# Minibinder design against a Parvibaculum reductase C-terminal domain-containing protein

Target sequence: MPWFWSDQYDLKLQIVGLSAGYDEVVVRGDPENERSFAVFYLKDGVMIASDAVNRAPEHMMSRRLIAAKAKIPAAKLADESINMKDMAE

Starting binder: QSEKERKERKRIIAEDFFKRILRLFKLAPYLKEAFGNLSDKEIKKLIEDVVNGKPSEYHNFNYKDDQ

All structures here are predicted, and every binding outcome is inferred from them rather than measured.

## 1. I13V + H59Y

Per the model, I13V + H59Y probably leaves recognition of the target intact. In helix 1, the smaller Val13 still reaches target Pro2 and Leu18. Loop residue 59 hydrogen-bonds to target Ser6 and Gln8 through its backbone, which tyrosine preserves. The starting binder remains the parent, as only improvements are carried forward.

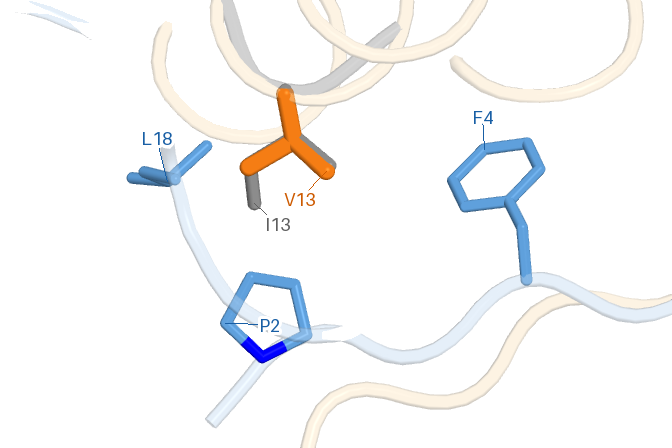
I13V beside target Pro2, Phe4 and Leu18, with the old side chain gray, the new one orange and target residues blue. The close-ups each come from a single predicted structure, whose polar contacts are dashed; the discussion ignores those that don't recur across predictions.

## 2. R20Y + F61L

Much weaker binding is computed for R20Y + F61L. In helix 1, Arg20 forms a salt bridge with target Asp51 and hydrogen-bonds to the target backbone at Val16, Gly17 and Ser50. Tyr20 offers only packing. On the binder's strand, Leu61 loses phenylalanine's contact with target Phe4. Either loss could contribute.

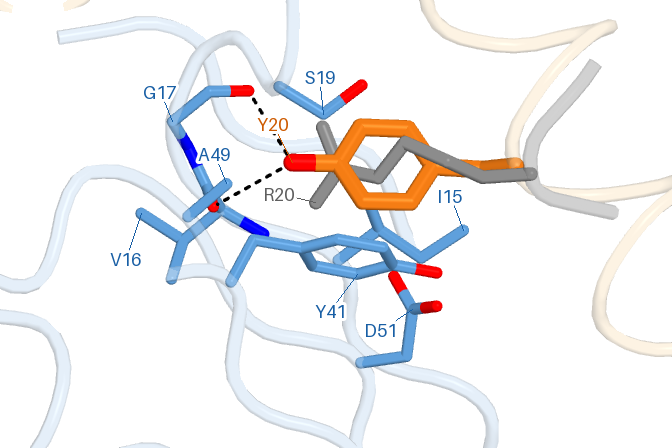
R20Y with target Val16, Gly17, Tyr41 and Asp51.

## 3. L24R + L31F

Given L24R + L31F, the variant is expected to fall far short of the parent in binding. Arg24 in helix 1 hydrogen-bonds to target Tyr41, while binder Arg23 loses that bond. Phe31 in helix 2 exchanges target Phe37 for Leu13. Added charge or bulk may disrupt the largely hydrophobic patch the leucines cover.

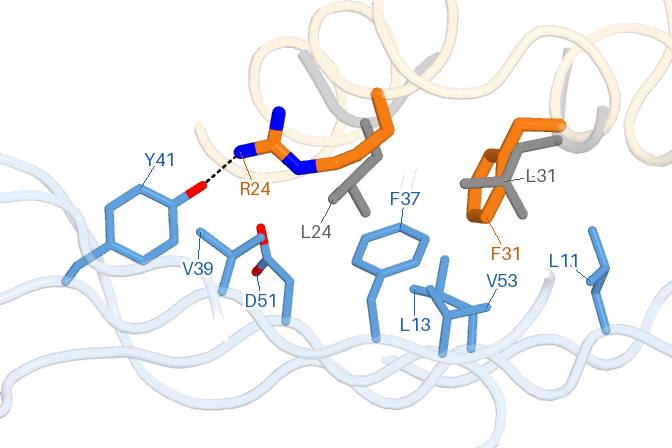
L24R + L31F with target Leu13, Phe37 and Tyr41.

## 4. Y30V + Y63F

Carrying Y30V + Y63F, the binder is predicted to bind like the parent. In helix 2, Val30 retains target Arg35 but loses tyrosine's other contacts, including hydrogen bonds to the target backbone. On the strand, Phe63 settles against target Phe4, possibly compensating.

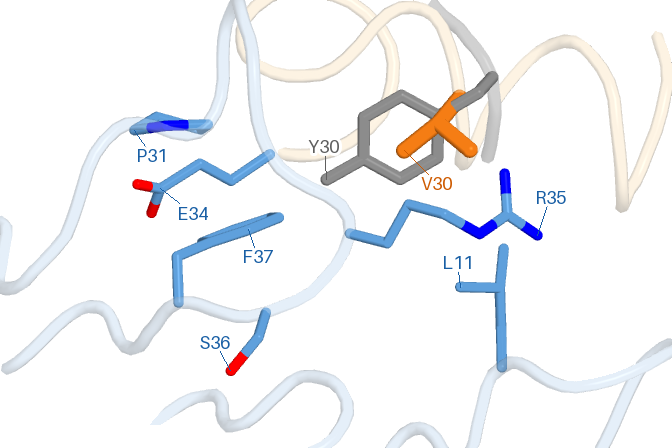
Y30V with target Leu11, Pro31, Glu34 and Arg35.

## 5. F35Y + N62Q

The model suggests that F35Y + N62Q probably preserves recognition. Tyr35 in helix 2 trades packing against target Leu11 and Leu13 for a hydrogen bond to Ser6. Gln62 keeps the strand's backbone pairing with target Trp5 and still lies against it.

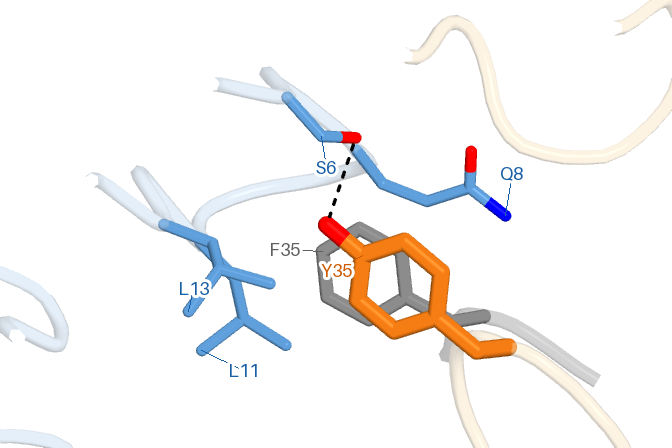
F35Y with target Ser6, Gln8, Leu11 and Leu13.

## 6. R20W + L24Q

For R20W + L24Q, computed binding is far weaker. Trp20 hydrogen-bonds to target Tyr41 and Asp51 but lacks arginine's salt bridge and bonds to the target backbone. Polar Gln24 bonds to Tyr41 and gives up leucine's packing against target Phe37. The new bonds apparently cannot offset these losses.

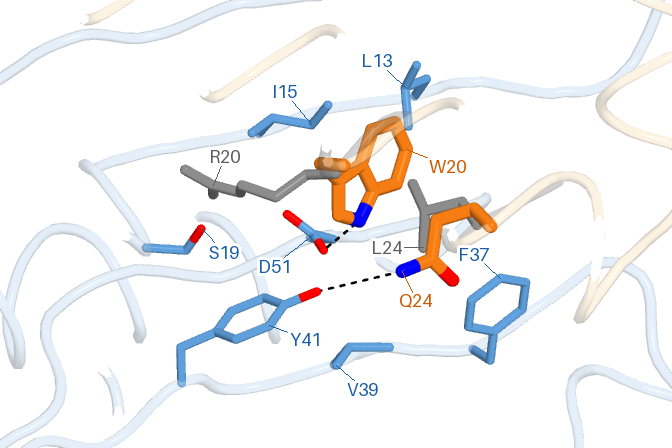
R20W + L24Q with target Phe37, Tyr41 and Asp51.

## 7. R20E + D65N

With R20E + D65N, binding is expected to fall short of the parent's. Glu20 puts a negative charge beside target Asp51, replacing attraction with likely repulsion. On the strand, Asn65 stays against target Pro2 and adds a hydrogen bond to the Met1 backbone, making the charge reversal the likelier cause.

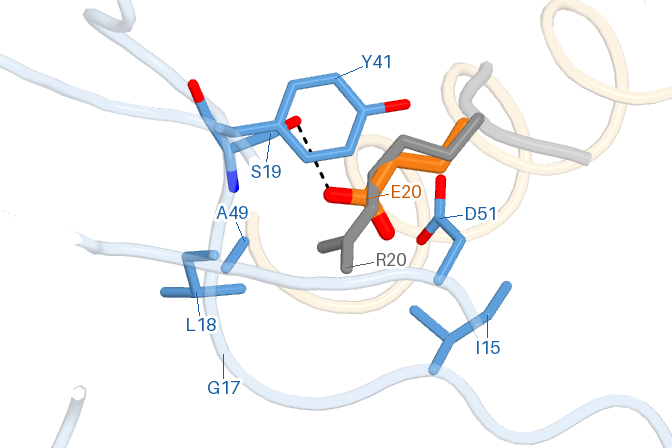
R20E with target Ser19, Tyr41 and Asp51.

## 8. R20Y + L27I

Carrying R20Y + L27I, the binder is predicted to bind far worse than the parent. Tyr20 rests against target Ser19 and Tyr22, without arginine's polar network. Ile27 in helix 1 touches target Pro31 as leucine does. Although never isolated, an aromatic residue at position 20 looks like a recurring problem.

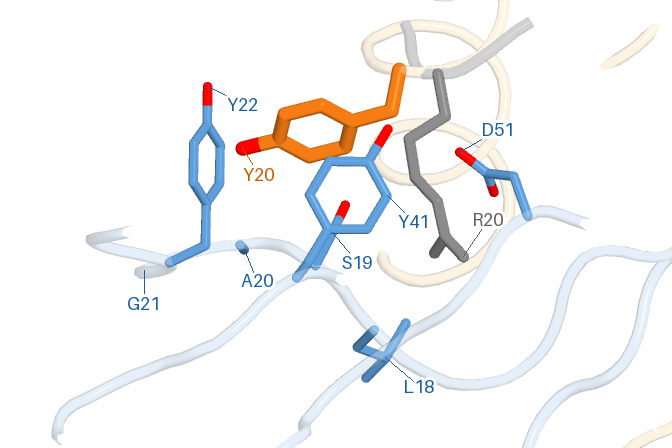
R20Y with target Ser19, Tyr22 and Asp51.

## 9. L27W + F35S

Per the model, L27W + F35S probably impairs recognition. Trp27 keeps target Pro31 and adds Val39, but small Ser35 retains only target Gln8, losing Ser6, Leu11 and Leu13. Binder Leu31 also loses target Phe37 and Val53, suggesting that helix 2 sits less snugly.

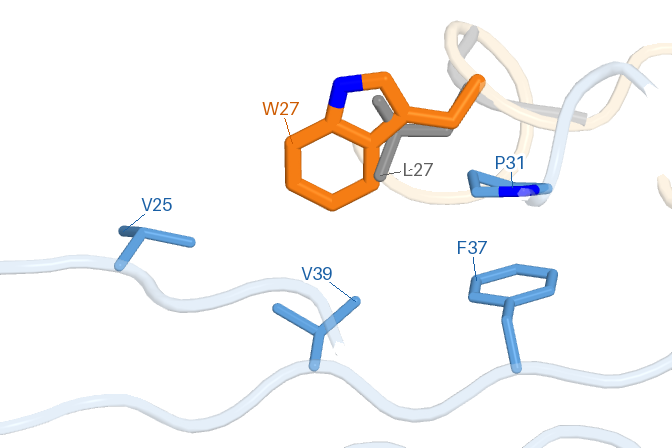
L27W with target Pro31, Phe37 and Val39.

## 10. L31R + N62T

Weaker binding is computed for L31R + N62T. Leu31 meets the hydrophobic target residues Leu11, Phe37 and Val53, whereas charged Arg31 finds no stable partner. Thr62 keeps the backbone pairing with target Trp5 but loses the packing. Both changes may matter.

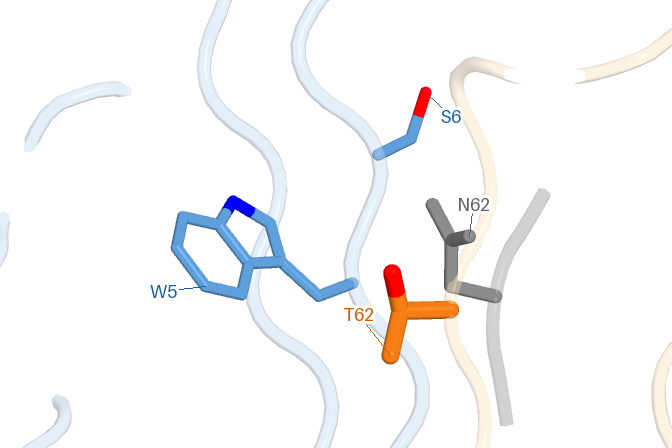
N62T with target Trp5 and Ser6.

## 11. R20Q + Y30H

Given R20Q + Y30H, the variant is expected to equal the parent in binding. Gln20 loses the salt bridge but still hydrogen-bonds to the target backbone at Gly17, as His30 does at Glu34. Binder Asp16 and Arg23 gain hydrogen bonds. The salt bridge thus seems dispensable here, perhaps because glutamine is flexible, uncharged and a hydrogen-bond donor.

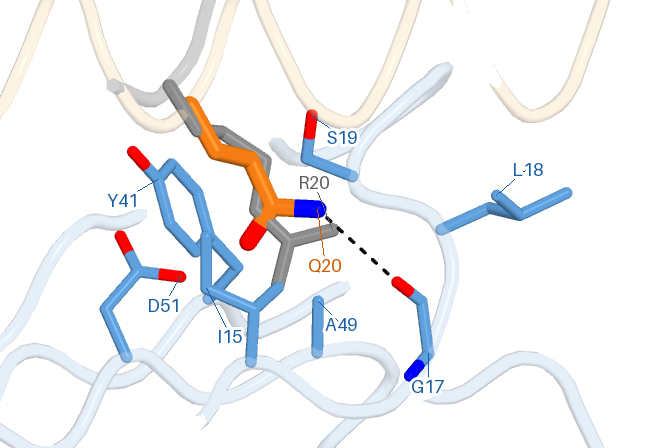
R20Q with target Gly17, Ser19 and Asp51.

## 12. S56D + N62H

Carrying S56D + N62H, the binder is predicted to bind better than the parent. Loop residue 56 has no lasting target contact before or after. Like asparagine, His62 pairs with and lies against target Trp5. The contacts do not explain the gain. This variant becomes the parent.

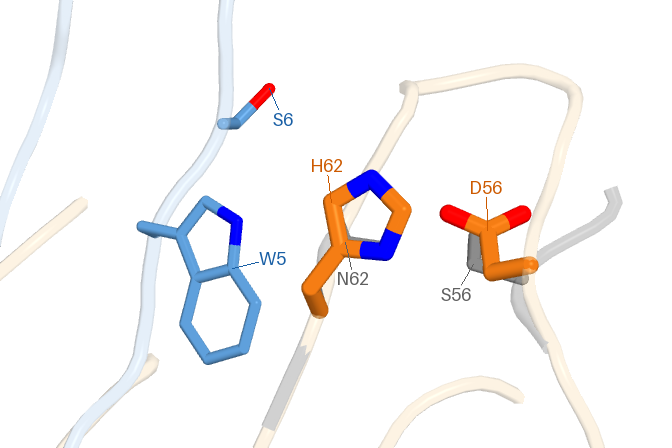
S56D + N62H with target Trp5 and Ser6.

## 13. F17Y + F61M

According to the model, F17Y + F61M probably impairs recognition. Tyr17 in helix 1 keeps phenylalanine's packing and adds hydrogen bonds to the target backbone at Pro2 and Gly17. Met61 still touches target Phe4 and Ser6. Binder Phe18 loses Phe4, but the contacts offer no clear explanation.

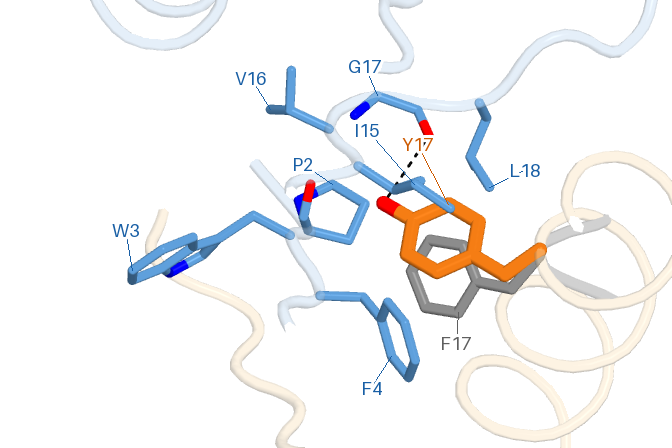
F17Y with target Pro2, Phe4 and Gly17.

## 14. Y63F + K64Q

Computed binding is essentially unaltered by Y63F + K64Q. Residue 63 only grazes the target with either ring. Gln64 keeps lysine's backbone pairing with target Trp3 and its packing against Trp5, so the positive charge appears unnecessary. The parent stays.

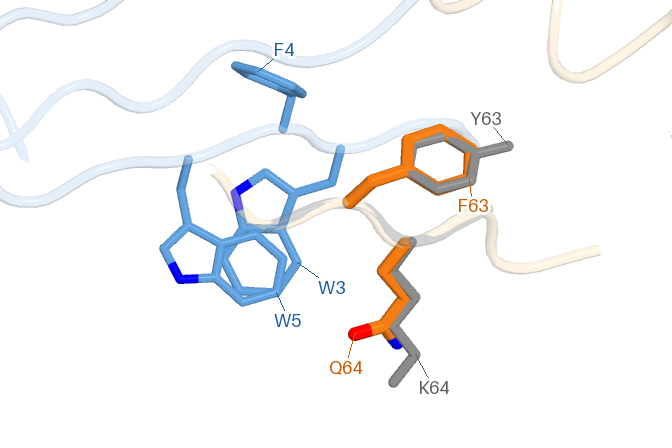
Y63F + K64Q with target Trp3, Phe4 and Trp5.

## 15. I21F + Y30W

Given I21F + Y30W, the variant is expected to surpass the parent in binding. Phe21 in helix 1 keeps target Phe4 and Ile15 and also reaches Leu13. Trp30 keeps target Leu11 and Arg35, adds Phe37 and Val53, and hydrogen-bonds to the backbone of Pro31 instead of Glu34. The larger rings plausibly cover the hydrophobic surface more fully, though neither can be credited alone. This variant becomes the parent.

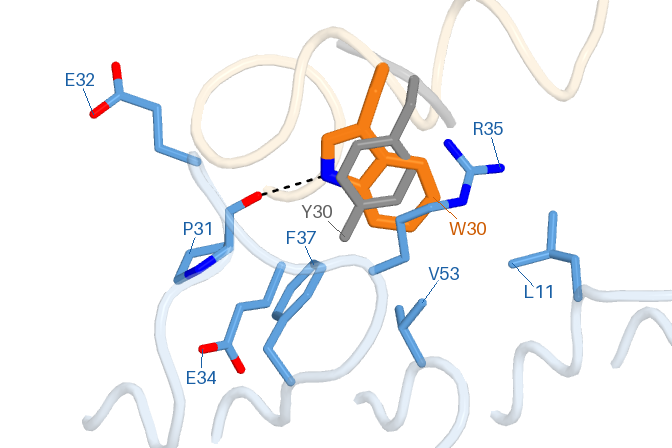
Y30W with target Leu11, Pro31, Phe37 and Val53.

## 16. F17Y + F61M

Carrying F17Y + F61M, the binder is now predicted to bind like its parent. Tyr17 again adds hydrogen bonds to target Pro2 and Gly17, while Met61 keeps target Phe4 but loses Ser6. The contrast with variant 13 suggests that the pair's effect depends on the surrounding packing. Neither mutation is kept.

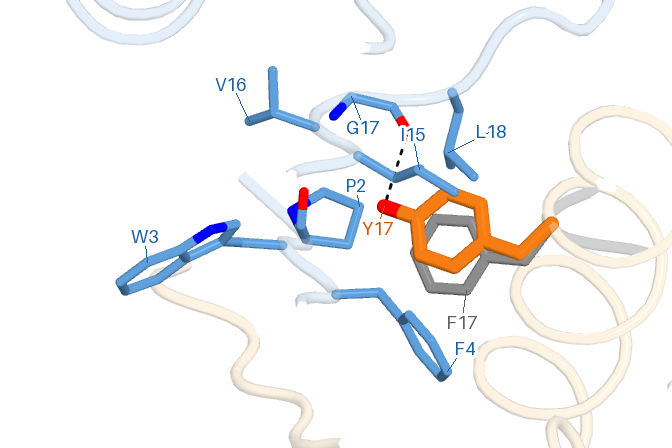
F17Y with target Pro2, Ile15 and Gly17.

## What the target wants

Variant 15 is the best design. It carries I21F + Y30W + S56D + N62H, has a confidently modelled interface and is predicted to bind far better than the starting binder.

Final binder: QSEKERKERKRIIAEDFFKRFLRLFKLAPWLKEAFGNLSDKEIKKLIEDVVNGKPDEYHNFHYKDDQ

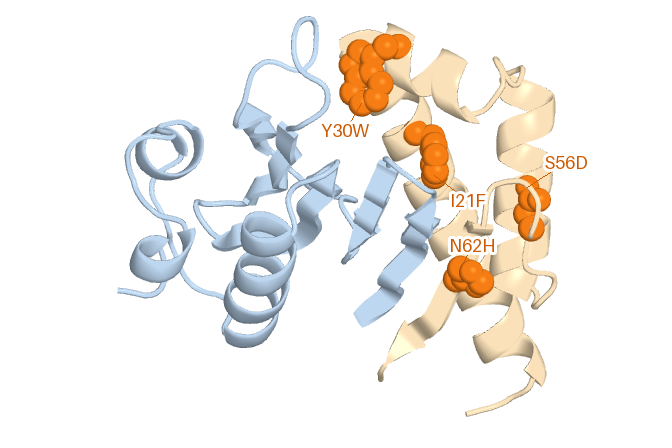
The final complex, with the target pale blue, the binder pale orange and side chains that differ from the start as orange spheres.

The predictions favor broad hydrophobic coverage. Binder Phe17, Phe21 and Phe61 gather around target Phe4, while binder Leu24, Trp30, Leu31 and Phe35 cover target Leu11, Leu13, Phe37 and Val53. Larger aromatics at 21 and 30 help as a pair, although 30 also accepts smaller residues.

Binder position 20 appears to need a flexible hydrogen-bond donor, arginine or glutamine, facing target Asp51 and the nearby backbone. Binder residues 62, 64 and 66 pair through their backbones with target Trp5, Trp3 and Met1. This strand tolerates several substitutions, and His62 is favored together with Asp56 in the preceding loop.

The predictions argue against aromatics or negative charge at 20, arginine or glutamine at 24, arginine at 31 and serine at 35. Each of these cautions is inferred from paired mutations.